The surface this binder covers on small ribosomal subunit protein uS15, from Thermosynechococcus vestitus, is mostly helical. Leucine and isoleucine side chains lie among lysines and arginines, with a loop near the C-terminus at one edge. The binder is a 72-residue helical miniprotein. All structures and binding effects described here are computed; none is measured.

Target sequence: MALQHDVKQEIINTYQIHGTDTGSTDVQVAILTERIKQLSEHLKVNKKDHASRRGLLKIIGRRKRLLAYLYRHDPQRYQQLIERLGIRG

Starting binder: MSEEERKVLEEALELLKKKAEKSDKDSKAYKDALEDIRTIRGFLKTGDITPEEIEAVEFFVEDGREEEEEDQ

Predicted structure:
């Protein structure tokens, strides 16, 4: 399930902050978060969509690894990002 | 993480191990199962999982249970 172009562009505009390597990570996490949300809602209606369930598990794994990378390199920015996205708590 | 969340993750891990054991080691299904196992082990190792992430694993576990029941 692919994001619509305008949603993806809005995420890029919101999270692309200063052209640093960690800024690119923020954008990727934000995009993955929106994809997780859309796939979760899709699966509530289409529970037998095995490809989407496999894809959902894959993107939550990718997001977890990106967040672990961010935490190791910039813990304060990690905290700001998870707060903005509502990921932890 | 809660005891309930840990049980869901452990059940997912067991389903994925069975899937990997049934798959040809050269297949895409085997590689996918291994990547998913790595994801589940990562959640168990850190003890950190969000409500949306645990919900995604629950979808996976519930579907695996239904597939096994339909074969009986």

The binder's second and third helices face the target. Each mutant is made from the baseline, the best design so far, and compared with it. The starting binder is the first baseline.

T39→N with G42→Y, both in helix 2, leaves predicted affinity about the same. The asparagine rests against target G61 as the threonine does, and the tyrosine lies along target K64, which the glycine hardly reaches. K64 acquires salt bridges to binder D48 and E53 but loses its hydrogen bond to binder T46. These changes may offset one another, and neither replacement is kept.

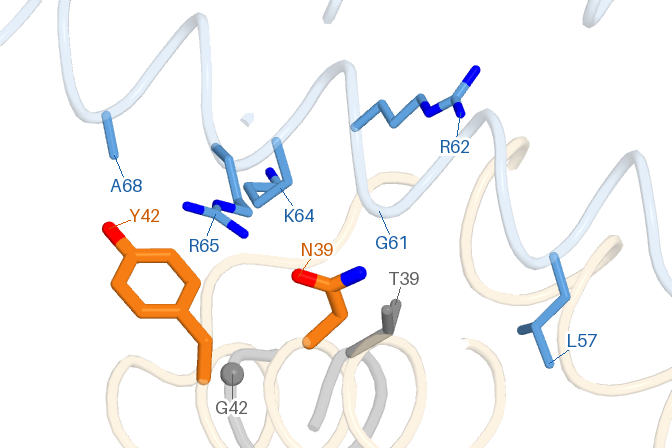
T39→N and G42→Y near target G61 and K64, with old side chains gray, new ones orange and target residues blue. Here and below, any dashes link polar atoms that lie close in one sampled model; the text goes by what most predictions agree on, which may be fewer bonds.

D36→W, in helix 2, brings a predicted loss. The aspartate touches target L57, while the tryptophan spreads across R53 and R54 as well. Binder A56, however, loses contact with target I60. The bulky ring may shift the binder enough to loosen its central packing, so the aspartate stays.

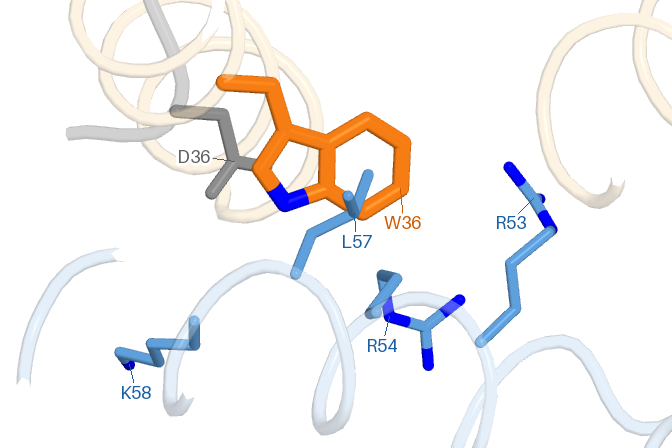
D36→W beside target R53, R54 and L57.

The helix 3 mutant combining F60→W and E67→I ranks level with the baseline. Tryptophan covers target L57 just as phenylalanine does. The glutamate only grazes target H50, and the isoleucine finds no lasting partner. Although binder F59 adds a contact with target L56, the pair is not retained.

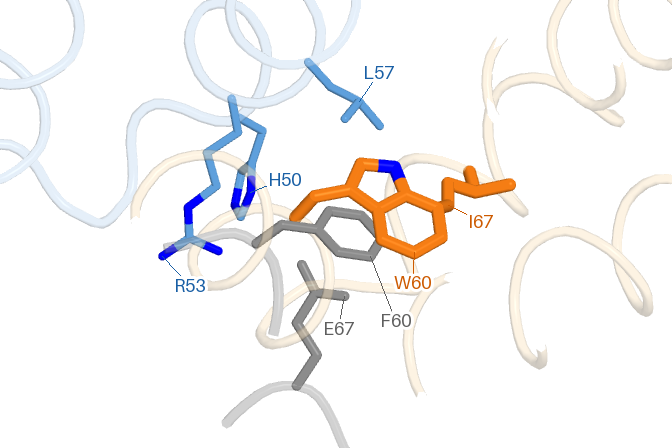
F60→W and E67→I with target H50, R53 and L57.

Together, I40→K, T46→W and D63→E cause a large predicted loss. No reliable bound arrangement emerges, so only the old contacts offer clues. In helix 2, I40 skims target L57 and T46 hydrogen-bonds to target K64; in helix 3, D63 engages target H50 and R53. A lysine next to a nonpolar patch on a positive surface is a plausible liability, but the three effects cannot be separated. All are discarded.

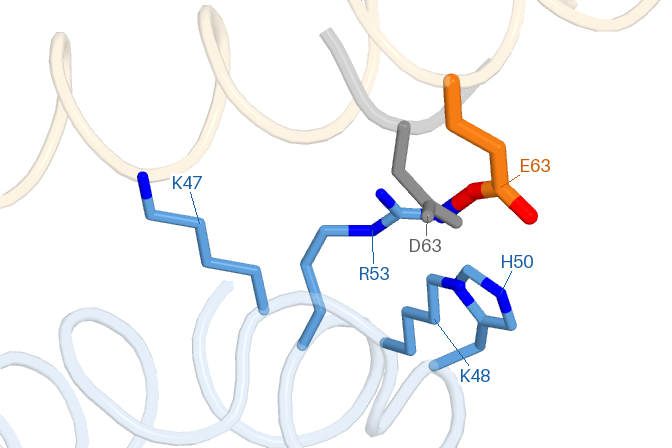
D63→E near target K48, H50 and R53.

With E53→Q and E55→M in helix 3, predicted affinity is far lower, and the model cannot place the binder with confidence. In the baseline, E53 lies against target I60 and pairs with R63, while E55 pairs with target K44. Both replacements remove a negative charge, which probably costs attraction to this basic face. The glutamates remain.

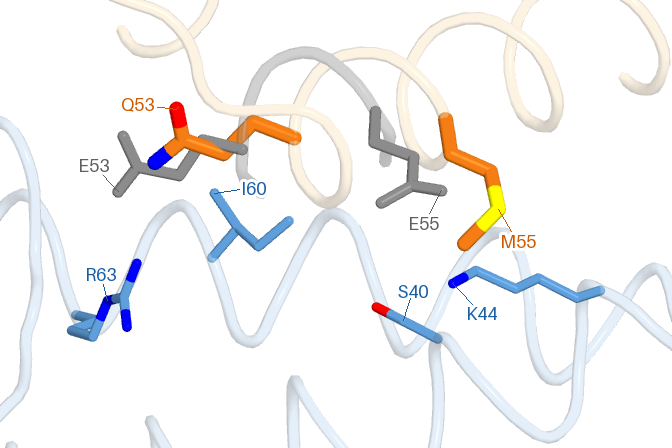
E53→Q and E55→M with target K44, I60 and R63.

The combination of I40→V, E53→F and A56→F also ranks far worse and is dropped. Its binding geometry is uncertain. Valine trims a side chain marginal to the interface, and phenylalanine at binder position 53 cannot form the salt bridge to target R63. Binder A56 nestles against target L56 and I60, where a ring may not fit. Lost charge, crowding or both could be responsible.

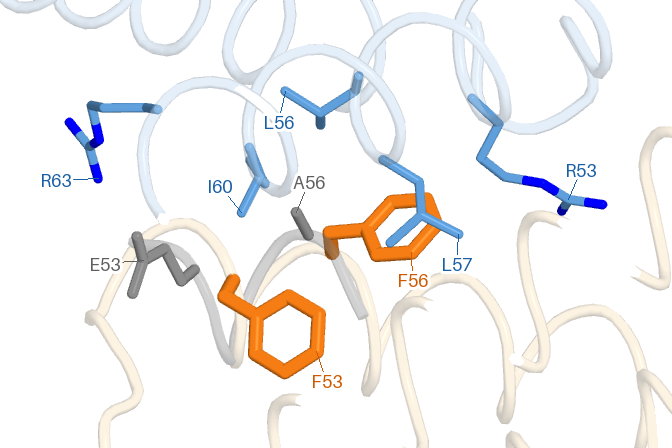
A56→F and E53→F beside target L56, I60 and R63.

E52→V plus F59→L, in helix 3, produces no appreciable predicted change. Valine gives up the salt bridge to target R63 and only brushes I36, S40 and I60. Position 59 trades target L43 for R53, gaining a backbone hydrogen bond. Binder E62 also pairs with R53, while binder A56 slips off target I60. The bridge from position 52 thus seems dispensable when other contacts compensate. The baseline stands.

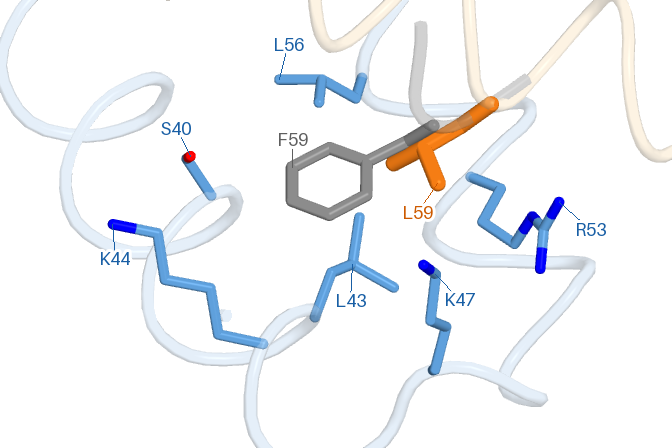
F59→L among target L43, R53 and L56.

D63→G alone yields a predicted gain. This helix 3 aspartate hydrogen-bonds to target H50, forms a salt bridge with R53 and leans on both, whereas glycine scarcely meets R53. The contacts do not explain the improvement. Possibly the aspartate costs more in lost hydration or crowding than its bonds repay. The mutant becomes the baseline.

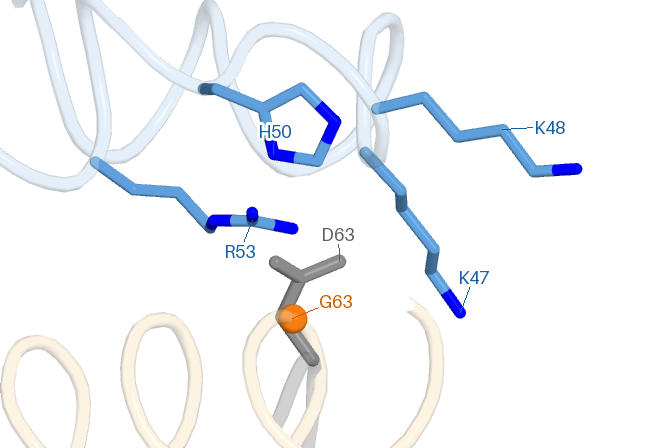
D63→G near target H50 and R53.

E52→R with E53→K is predicted to destabilize the complex severely, and no dependable model of it results. Both glutamates pair with target R63, while also touching target I36 and I60, respectively. Reversing their charges would put positive groups beside that arginine, likely turning attraction into repulsion. Neither replacement goes forward.

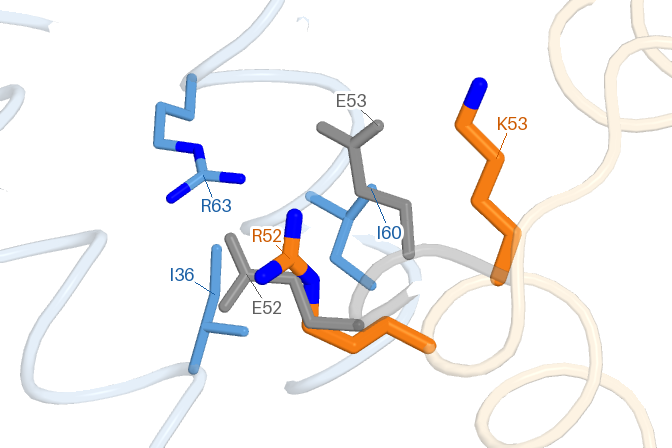
E52→R and E53→K facing target I36, I60 and R63.

Predicted affinity is higher with F43→Y and E52→D. In helix 2, the tyrosine preserves the ring's contacts with target I60 and K64. The shorter acid still touches target I36 and pairs with R63, while binder T46 loses its hydrogen bond to target K64. A subtler improvement in fit is possible, but the contacts reveal no cause and neither replacement can take sole credit. Both enter the baseline.

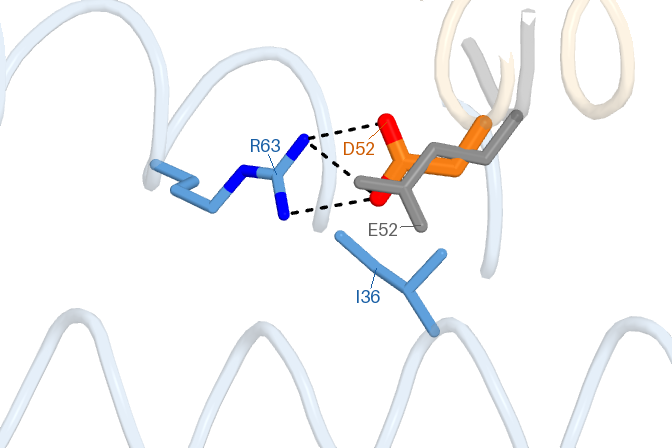
E52→D with target I36 and R63.

F60→Y and E66→Q, in helix 3, together rank better. The tyrosine keeps target L57 and extends to R53, adding a backbone hydrogen bond as binder F59 loses its own to that arginine. The glutamine relinquishes contact with target H50 almost entirely, along with a salt bridge to R53, but binder E67 takes over the bridge. Wider aromatic coverage with the charge pairing preserved may explain the predicted gain. Both are carried forward.

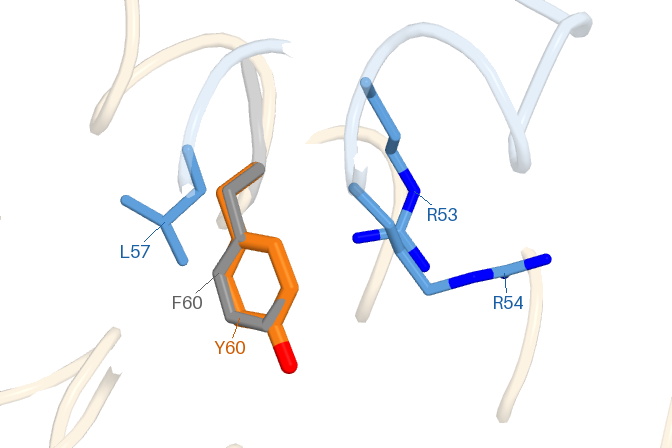
F60→Y beside target R53, R54 and L57.

The mutant carrying K19→R, D36→H and T50→F is predicted to stabilize the complex. In helix 1, arginine now rests against target R54 despite their like charges, as flat guanidinium groups can. Histidine retains target L57 and adds K58, with a smaller ring than the earlier tryptophan. In the loop between helices 2 and 3, phenylalanine reaches target R88 as well as I87, the threonine's partner. Binder E70 gains a hydrogen bond to target H50, and binder D48 loses a salt bridge to R88. Broader packing probably outweighs that loss, and all three join the baseline.

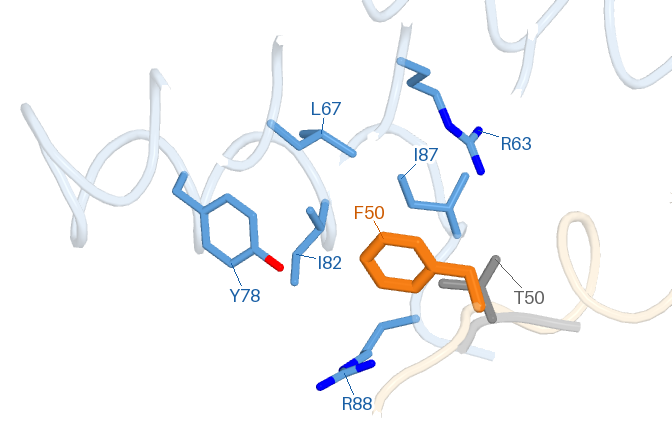
T50→F near target L67, I87 and R88.

A large predicted loss follows F50→Q, E53→K and E67→D. The binder has no trustworthy placement. Glutamine removes the ring from target I87 and R88, lysine reverses the charge facing target R63, and aspartate shortens the acid that reaches target R53 and R54. Every mutant so far lacking binder E53 ranks far worse, which makes its loss a suspect, though it is never replaced alone. The baseline is unchanged.

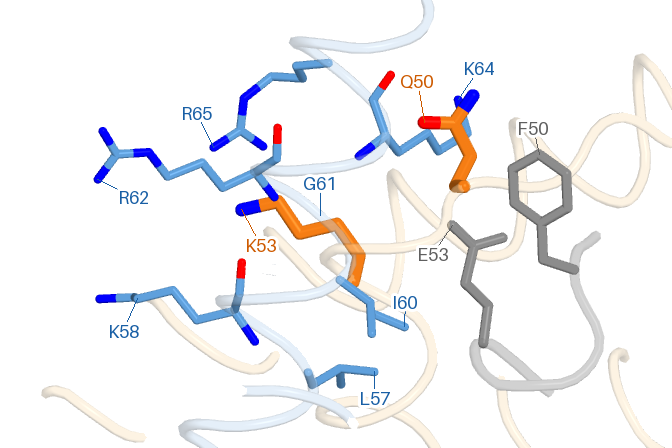
The F50→Q and E53→K mutant laid onto the earlier design's pose, with target L57, I60 and K64.

F50→M makes little difference to predicted affinity. Methionine keeps target I87 and exchanges R88 for L67, while binder D48 recovers its salt bridge to R88. A flexible hydrophobic side chain apparently serves this loop position about as well as a ring. Phenylalanine stays.

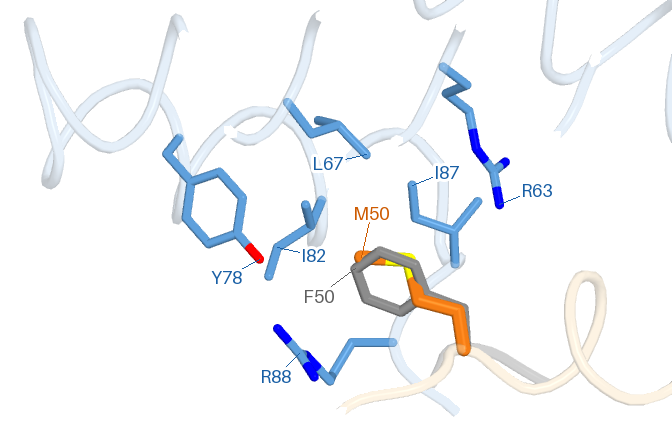
F50→M among target L67, I87 and R88.

D32→Y, I40→V and F50→N jointly lower predicted affinity. In helix 2, tyrosine replaces a salt bridge to target K58 with a hydrogen bond and packing, and valine loses the faint contact with target L57. Asparagine holds target R88 but lets go of I87. Binder K28 no longer sits near the like-charged K58, yet any relief seems insufficient against the lost charge pair and nonpolar contacts. None is adopted.

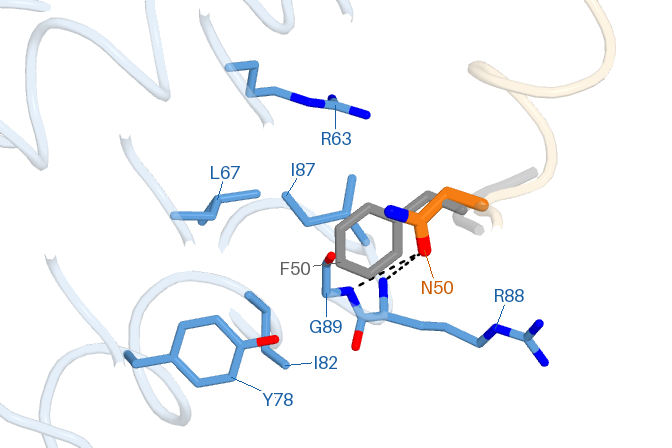
F50→N beside target I87 and R88.

R19→Q with D52→G ranks far worse and is set aside. Neither new residue holds a stable contact: position 19 leaves target R54, and position 52 loses both I36 and the salt bridge to R63. Since the valine mutant manages without that bridge, charge is unlikely to be the whole explanation. Glycine may also loosen the start of helix 3, and the lost arginine may contribute.

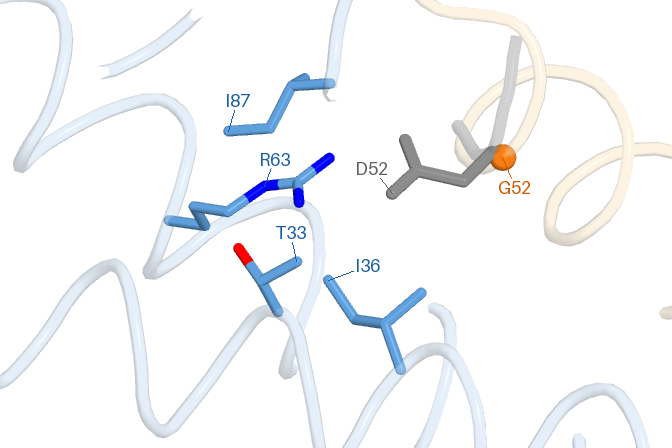
D52→G with target I36 and R63.

The best design overall carries K19→R, D36→H, F43→Y, T50→F, E52→D, F60→Y, D63→G and E66→Q. It ranks far better than the starting binder, and its interface is predicted with confidence.

Final binder: MSEEERKVLEEALELLKKRAEKSDKDSKAYKDALEHIRTIRGYLKTGDIFPDEIEAVEFYVEGGRQEEEEDQ

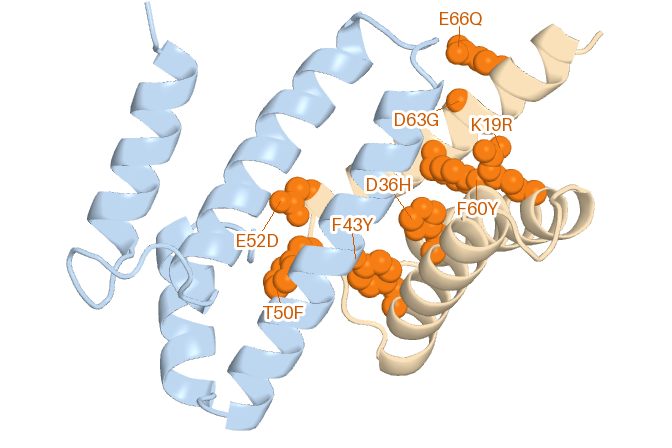
The final complex, with the target pale blue, the binder pale orange and side chains that differ from the start as orange spheres.

For this target, the predictions favor nonpolar packing bordered by acids. Binder Y43 and the small A56 cover target I60, while binder L16, H36 and Y60 gather around target L57, and binder F59 meets target L43. Position 50 suits a large hydrophobic side chain, phenylalanine or methionine, against target I87. Around these contacts, binder D52 and E53 pair with target R63, E55 with K44, D32 with K58, E35 with R65, and E67 with R53 and R54. Binder R19 adds packing against target R54. At binder position 63, glycine is preferred to aspartate despite making less contact.

The predictions argue against tryptophan at binder position 36. Less certainly, because the evidence comes from combined replacements, they disfavor losing the acid at 53, a positive residue or glycine at 52, bulk at 56, a polar amide at 50, and replacing I40. Added contacts appear to help only when the existing packing and charge pairing largely survive.